# A nanobody against PQQ biosynthesis protein D

The surface this nanobody covers lies on pyrroloquinoline quinone (PQQ) biosynthesis protein D from Micromonospora. It joins the exposed edge of a β-strand to a helix bearing acidic side chains, with a hydrophobic patch between them and a short loop leading into another helix. All structures here are computed, and every effect on binding is a prediction that no experiment has checked.

Target sequence: MTPDTVPSLKLDTRWRSFRGKVFIARGDQAFELSEVAAFVYKRIDGNRSIRQIGEELAGEYDIPVDEAVSDIVELLTDLASAGVIDVKSA

Starting nanobody, 121 residues: QVQLVESGGGLVQAGGSLRLSCAASGYTSNILSMGWFRQAPGKEREGVAAMIFEYDEELYADSVKGRFTISRDKGKNTVYLQMDSLKPEDTATYYCAARARYSRHIAKIHWGQGTQVTVSS

In silico complex, binder last:
């Protein structure tokens, strides 16, 4: 997984908000996302690369882009392991 | 992994009371909150009550406020739901849920197997 990777959501993944928190579900598994994770998740569209999402995150939270990209890679690795996203799909 | 075991369900007359218990076992140090959901046949699962462990914050669905009380055993990962003034519409399978840290940005939701509560008129 690199900054040029373009992530996409699996087709059977759903999300919803509850009490200001974002939850995602697939099958019988459900996960709660932090504010940062929700920001990234909502930008997974099969078109934006990790670098592009990282530039948006860096701008929103006023952090260095390379730090934002590193955080996104960590988050997407966890989401891929949980079966929520595909890498290299587009 | 976290495993959740519910107990205390059963059949009760309207106006009666039941006390549900949920014990968490396994990898429990990462549990952030525990709570109760319910699902009646043909309906979606809905939240009933939750305990946020950081400040022992109690949350309730409007439909159960004043009738249900969530509590926990401090130092143990066990929560209880005291259900008073039960109504036939409270009939459902009650599921314990635990929210546990998965990584720094993700918490995982763990579910119990469910316990049946039936309130007869």
């Amino acid at each position: 997984m690199t900054p040029d990777t373009v992530p996409s959501l699996k087709l059977d993944t759903r999300w919803r908000s509850f009490r200001g928190k974002v939850f995602i579900a697939r099958g019988d598994q459900a996960f709660e996302l932090s504010e940062v994770a929700a920001f990234v998740y909502k930008r997974i569209d099969g078109n934006r690369s990790i670098r592009q999402i990282g530039e948006e995150l860096a701008g929103e939270y006023d952090i260095p882009v390379d730090e934002a990209v590193s955080d996104i890679v960590e988050l997407l690795t966890d989401l891929a392991s949980a079966g929520v996203i595909d890498v290299k799909s587009a | 992994q976290v495993q959740l075991v519910e107990s205390g369900g059963g059949l009760v007359q309207a106006g009666g009371s039941l006390r549900l218990s949920c014990a968490a076992s396994g990898y429990t140090s990462n549990i952030l909150s525990m709570g109760w959901f319910r699902q009646a046949p043909g309906k979606e699962r809905e939240g009933v009550a939750a305990m946020i462990f950081e400040y022992d914050e109690e949350l309730y669905a409007d439909s159960v406020k004043g009738r249900f009380t969530i509590s926990r055993d401090k130092g143990k990962n066990t929560v209880y739901l005291q259900m008073d003034s039960l109504k036939p519409e409270d009939t459902a399978t009650y599921y314990c849920a635990a929210r546990a840290r998965y990584s720094r940005h993700i918490a995982k939701i763990h579910w119990g197997q469910g316990t049946q509560v039936t309130v007869s008129s």

Residues are numbered sequentially along each chain, without an antibody numbering scheme. The binder engages the target through CDR3, its third complementarity-determining loop. Binder residues 105 to 109 run along target residues 30 to 34, while binder residues 102 to 104 face the acidic helix, and binder Arg99 forms a salt bridge with target Glu32. Each step makes a mutation in the best design so far, called the parent, and is compared with it.

## 1. Tyr102→Arg

Tyr102→Arg is predicted to diminish binding sharply. In the parent, binder Tyr102 packs against Asp78 on the target's acidic helix. Arginine might seem a natural partner for that aspartate, but the model cannot place the mutant on the target with confidence. A flexible, charged chain apparently does not replace the flat ring. The starting design remains the parent.

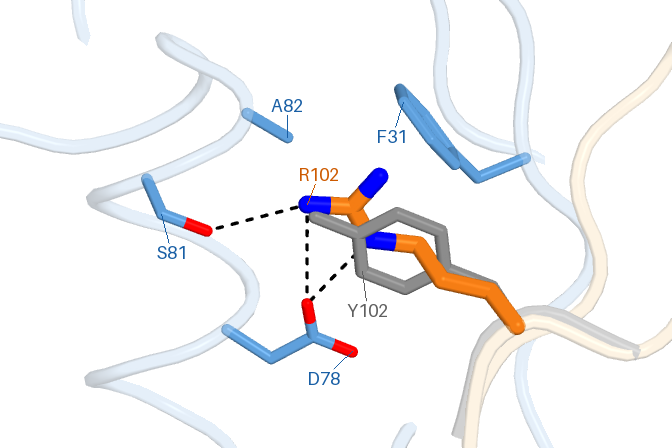
Tyr102→Arg beside target Phe31, Asp78, Ser81 and Ala82, with the old side chain in gray, the new one in orange and target residues in blue. Each close-up shows one of several predicted models, with close polar atoms joined by dashes; some don't hold up in repeat predictions, and the text doesn't count them.

## 2. Arg104→Pro

This mutation is predicted to be neutral. Binder Arg104 forms salt bridges with target Asp71 and Glu74, whereas proline loses them and only grazes Asp78. Nearby, binder Ile106 gains packing against target Leu33. The salt bridges are therefore dispensable in this setting, perhaps because proline's restricted backbone steadies the loop enough to compensate. With no clear gain, the parent keeps arginine.

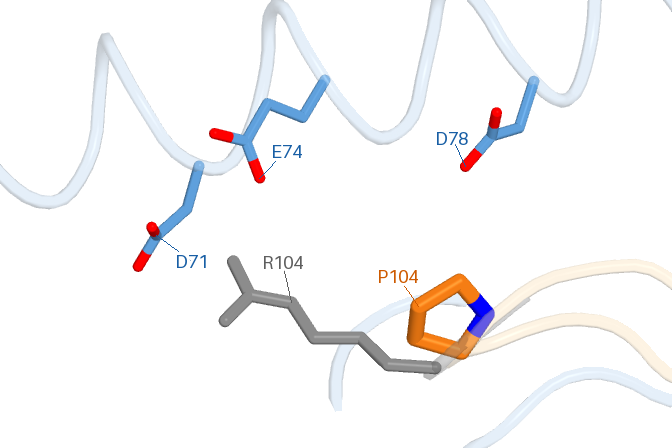
Arg104→Pro with target Asp71, Glu74 and Asp78.

## 3. Tyr102→Gln

With Tyr102→Gln, the nanobody is less likely to bind, by the model. Glutamine can form hydrogen bonds but lacks the broad face that tyrosine rests on target Asp78, and no reliable bound arrangement emerges. Since an uncharged replacement also loses ground, arginine's charge is unlikely to be the whole explanation for step 1. Tyrosine stays.

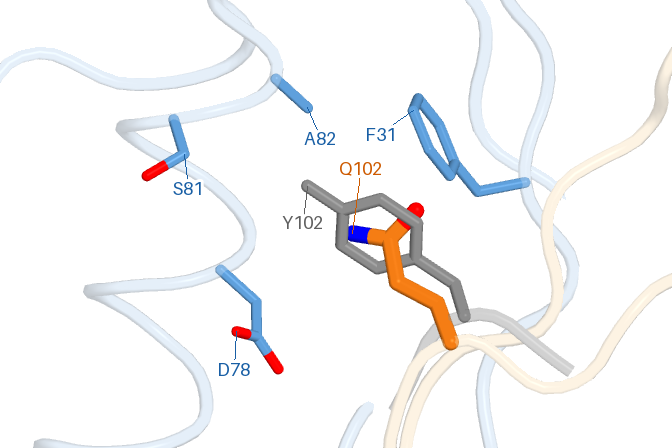
Tyr102→Gln near target Phe31, Asp78, Ser81 and Ala82.

## 4. Ser103→Ala

Ser103→Ala is predicted to boost binding. Binder Ser103 both packs on target Asp78 and hydrogen-bonds to it, while alanine keeps only the packing. Its neighbors also adjust: binder Tyr102 now reaches target Phe31, and binder Ile106 reaches target Leu33.

A hydrogen bond to an exposed carboxylate competes with water and can be worth little. Giving it up may let the loop settle more closely against the hydrophobic patch, although the Leu33 contact also appears in step 2 without a benefit. The Ala103 design becomes the parent.

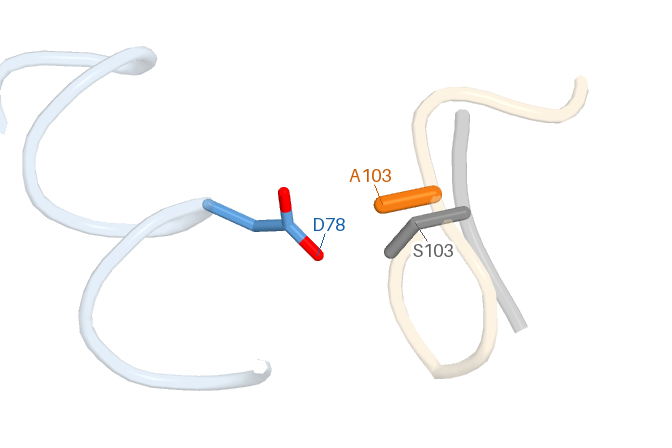
Ser103→Ala next to target Asp78.

## 5. Tyr102→Val

The model predicts Tyr102→Val to be strongly deleterious. In the new parent, binder Tyr102 packs on target Phe31 and Ala82 and hydrogen-bonds to the backbone of Ala82. Valine is hydrophobic but much shorter, with no hydroxyl, and the mutant's position on the target is uncertain. Hydrophobicity alone seems insufficient without tyrosine's reach and shape. The parent is unchanged.

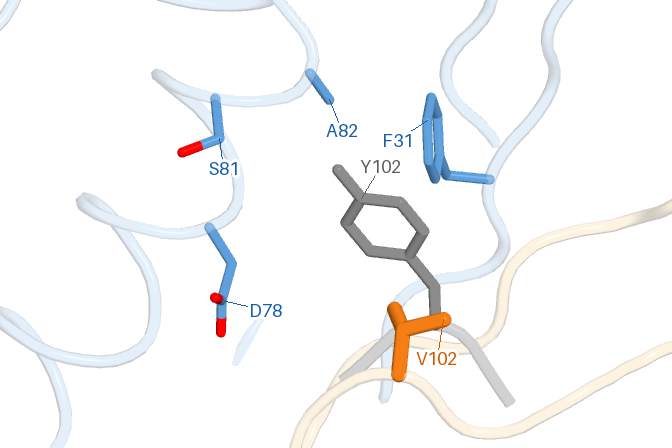
Tyr102→Val alongside target Phe31, Asp78, Ser81 and Ala82.

## 6. Ala103→Gly

Trimming Ala103 to glycine is predicted to diminish binding. The binder's methyl group packs on target Asp78, and glycine makes only faint contact there. Binder Tyr102 gains a hydrogen bond to target Ser81 and binder Arg104 gains packing on Glu74, but binder His105 stops packing on target Ser34 and Ala37, and binder Ile106 leaves Phe31.

These scattered changes suggest that the methyl helps seat the whole loop, and glycine's added flexibility may also cost something. Alanine is retained.

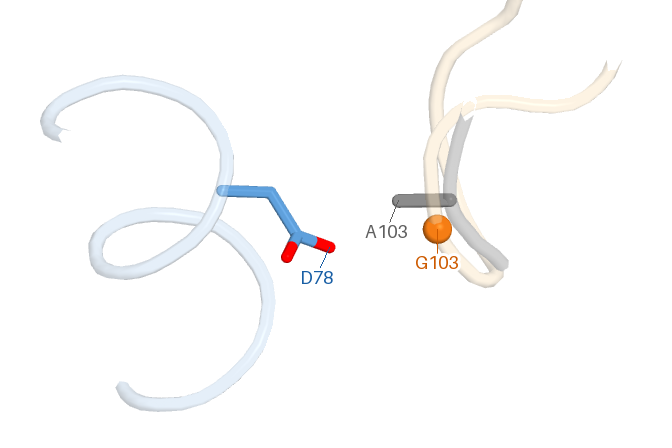
Ala103→Gly facing target Asp78.

## 7. His105→Val

The His105→Val mutant is far less likely to bind, by the model. Binder His105 pairs its backbone with that of target Ser34, makes a further hydrogen bond to that serine, and packs on Ser34 and Ala37. Valine could in principle keep the backbone bond, yet the model finds no dependable way to dock it. The loss of the polar imidazole ring is a plausible cause. The parent keeps histidine.

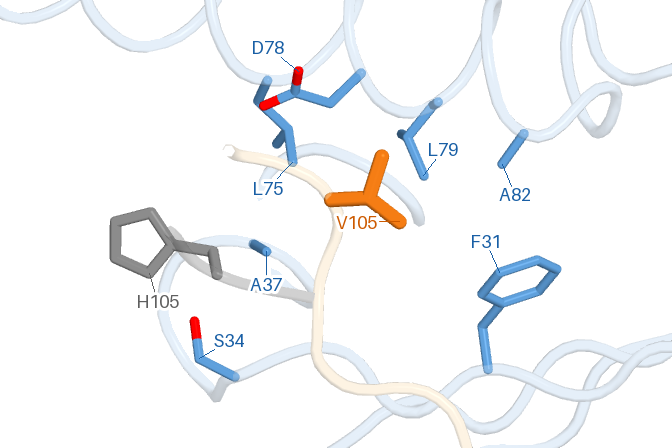
His105→Val laid onto the parent's pose, with target residues including Ser34, Ala37, Leu75 and Asp78.

## 8. Arg104→Gly

A large drop in binding is predicted for Arg104→Gly. It removes the binder's salt bridges to target Asp71 and Glu74, and the complex is no longer modeled with confidence. Proline gives up the same bridges without penalty in step 2, so lost charge is probably only part of the story. Glycine also frees the backbone where proline restrains it, and the loop may need either an electrostatic anchor or rigidity here. That reading is tentative because the two mutants have different parents. Arginine remains.

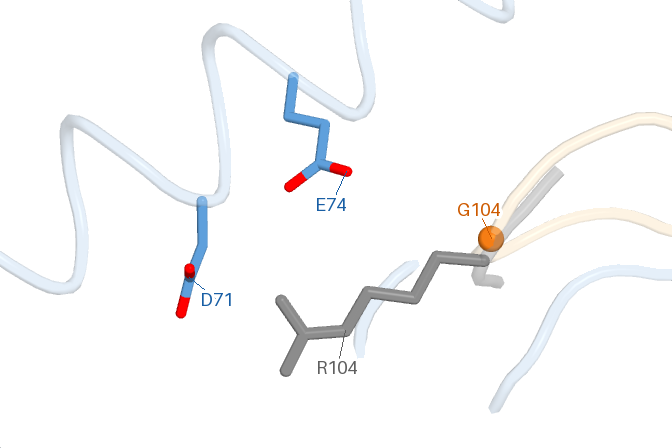
Arg104→Gly opposite target Asp71 and Glu74.

## 9. Lys108→Trp

Lys108→Trp is predicted to be highly deleterious. Binder Lys108 lies against Gln29 and Phe31 on the target strand, where a slender side chain can pack while leaving its charged tip in water. Tryptophan offers more surface to Phe31 but yields no convincing complex. Its rigid bulk may not fit, or the lost charge may matter on this acidic target. The mutation is dropped.

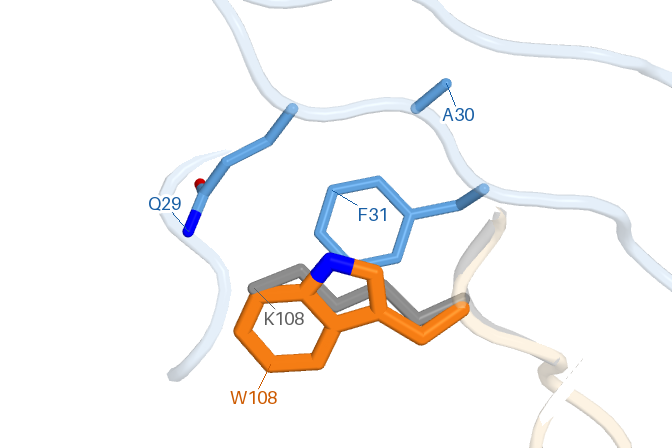
Lys108→Trp by target Gln29, Ala30 and Phe31.

## 10. Ile109→Gln

Glutamine in place of Ile109 is predicted to diminish binding greatly. Binder Ile109 forms a backbone hydrogen bond with target Ala30 and packs on Ala30 and Phe31. The model gives no trustworthy placement for the mutant. Isoleucine is nonpolar and β-branched, which favors an extended strand, so glutamine may weaken both the packing and the backbone pairing. Isoleucine stays in the parent.

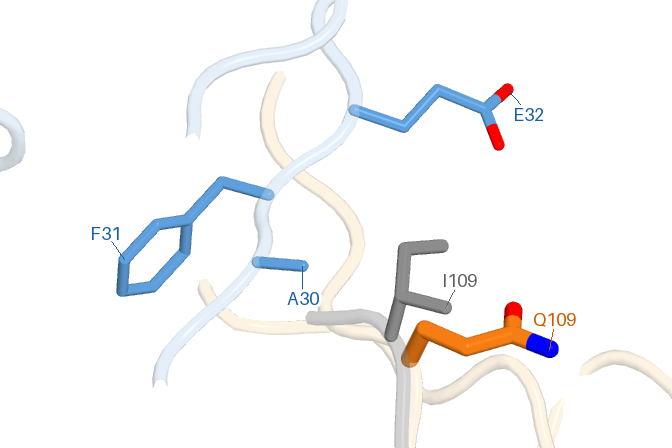
Ile109→Gln against target Ala30, Phe31 and Glu32.

## 11. His105→Ile

By the model, His105→Ile makes the nanobody much less likely to bind. Isoleucine supplies more nonpolar surface than valine, but it likewise has no side-chain group to hydrogen-bond with target Ser34, and the binding mode is again unresolved. Both replacements are aliphatic and β-branched, so the results cannot separate a need for polarity from a need for histidine's flat shape. Histidine is kept.

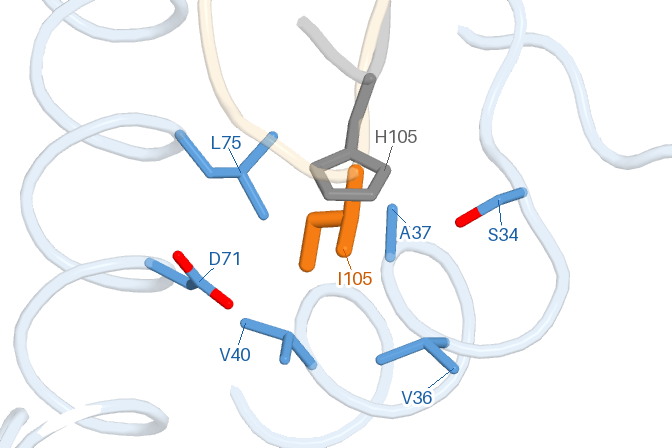
His105→Ile among target residues including Ser34, Val36, Ala37 and Leu75.

## 12. Tyr102→Glu

For Tyr102→Glu, the prediction is a steep loss of binding. Glutamate removes the binder ring that packs on target Phe31 and Ala82, along with the hydroxyl available to the Ala82 backbone, and no well-defined complex results. Repulsion from target Asp78 may add to the cost. Positive, neutral polar, aliphatic and negative replacements all fall short, which points to tyrosine's ring and hydroxyl as what suits this site. The parent stands.

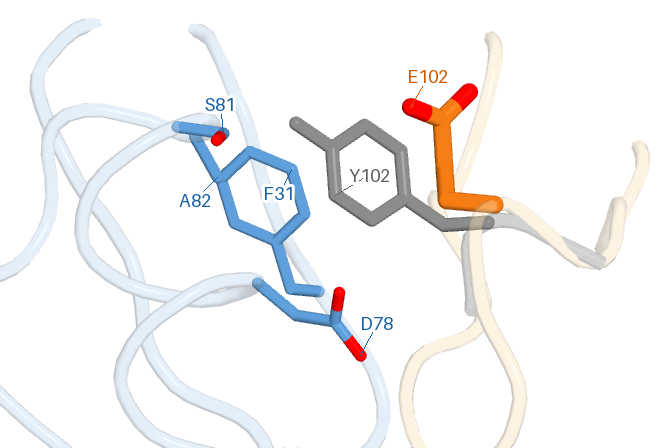
Tyr102→Glu close to target Phe31, Asp78, Ser81 and Ala82.

## 13. Ile106→His

Ile106→His is predicted to be severely deleterious. Binder Ile106 occupies the patch between strand and helix, touching target Phe31, Leu33, Leu75, Asp78 and Leu79. With histidine there, the model cannot settle on a bound structure. A polar ring probably pays to shed water in these mostly nonpolar surroundings and fits them less well. Isoleucine is retained.

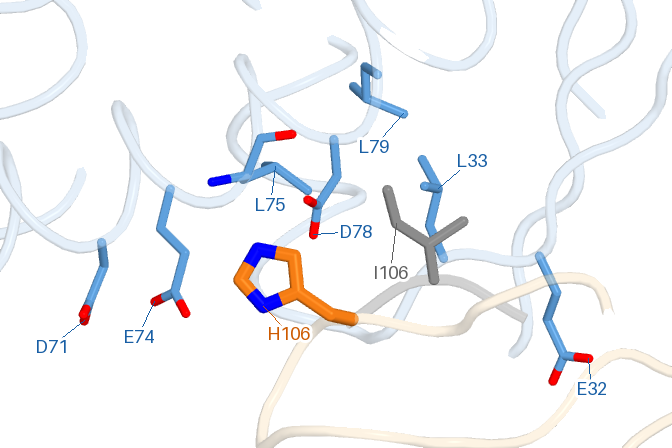
Ile106→His surrounded by target residues including Leu33, Leu75, Asp78 and Leu79.

## 14. Ala107→Ile

The Ala107→Ile mutant is more likely to bind, by the model. Binder Ala107 meets target Glu32 only through backbone hydrogen bonding. Isoleucine preserves this and adds packing on Glu32, while binder Arg99 gives up its own packing on that residue but keeps the salt bridge.

Glutamate's methylene groups offer a nonpolar surface despite its charged end. Isoleucine may benefit from covering them, and its preference for β-strands may reinforce the pairing. This design, carrying Ala103 and Ile107, becomes the parent.

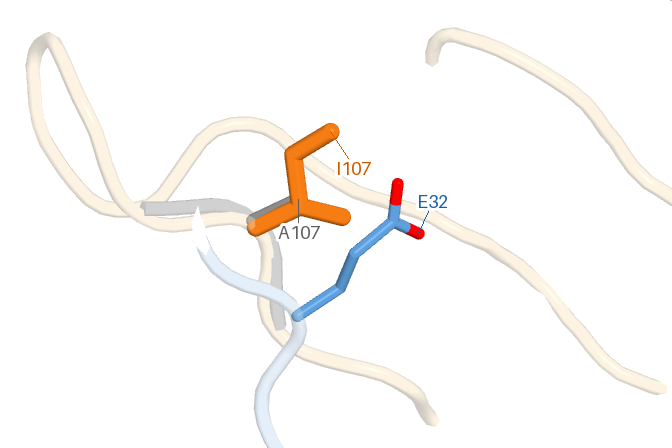
Ala107→Ile beside target Glu32.

## 15. Ala103→Glu

Ala103→Glu is predicted to diminish binding heavily. Binder Ala103 sits directly against target Asp78, and the mutant has no credible modeled fit. Glutamate likely brings both crowding and like-charge repulsion to a spot that a methyl group fills. The parent keeps alanine.

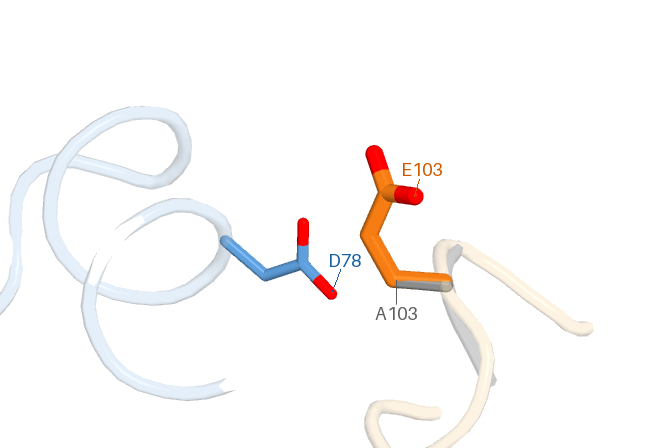
Ala103→Glu adjacent to target Asp78.

## 16. Ile106→Leu

The predicted effect of Ile106→Leu is neutral. Binder Leu106 still packs on target Asp78 and Leu79 but loses isoleucine's contacts with Phe31, Leu33 and Leu75. Elsewhere, binder His105 gains packing on target Val36 and binder Lys108 gains a hydrogen bond to Gln29, while binder Tyr102 loses its bond to the Ala82 backbone.

These changes may roughly cancel. Set against histidine, the result suggests that aliphatic character matters more here than exact branching. Leucine is not carried forward.

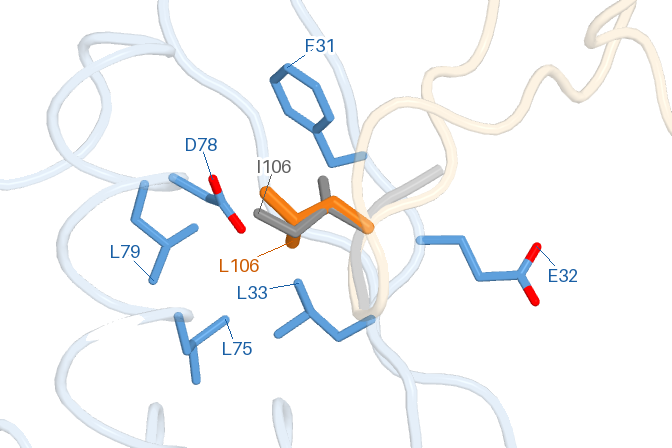
Ile106→Leu with target residues including Phe31, Leu33, Leu75, Asp78 and Leu79.

## The resulting design

The best design is the one from step 14, combining Ser103→Ala and Ala107→Ile. It is predicted to bind far better than the starting nanobody, although confidence in its modeled interface is only moderate. In that model, binder Tyr102 hydrogen-bonds to the backbone of target Ser81 and Ala82, and binder Ile109 packs on target Phe23 and Ala30. Binder Arg99 lies near the like charge of target Lys21, a possible liability that no step tests.

Final sequence: QVQLVESGGGLVQAGGSLRLSCAASGYTSNILSMGWFRQAPGKEREGVAAMIFEYDEELYADSVKGRFTISRDKGKNTVYLQMDSLKPEDTATYYCAARARYARHIIKIHWGQGTQVTVSS

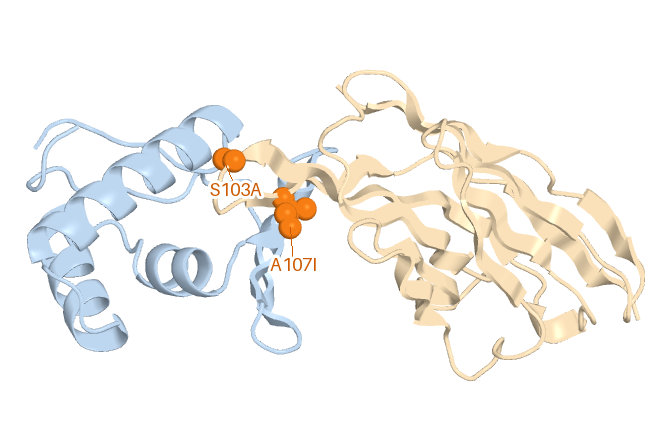
The whole final complex, with the target in pale blue, the binder in pale orange and the side chains changed from the start, Ala103 and Ile107, as orange spheres.

## What this target wants from a binder

The predictions favor a CDR3 that pairs its backbone with target Ala30, Glu32 and Ser34 while filling the hydrophobic patch beside that strand. Binder position 106 calls for an aliphatic side chain, either isoleucine or leucine. Isoleucine suits positions 107 and 109, histidine suits 105 beside target Ser34, and slender lysine is preferred to tryptophan at 108.

Along the acidic helix, the model favors tyrosine at binder position 102, reaching target Phe31 and Ala82, and alanine's small methyl at 103 against Asp78. Position 104 takes arginine facing target Asp71 and Glu74, with proline tolerated in the starting design.

The predictions argue against glycine at 103 or 104, acidic residues beside target Asp78, polar replacements at 106 or 109, and β-branched aliphatic residues at 105. They also caution against trading Tyr102 for a positive charge merely because the neighboring surface is acidic.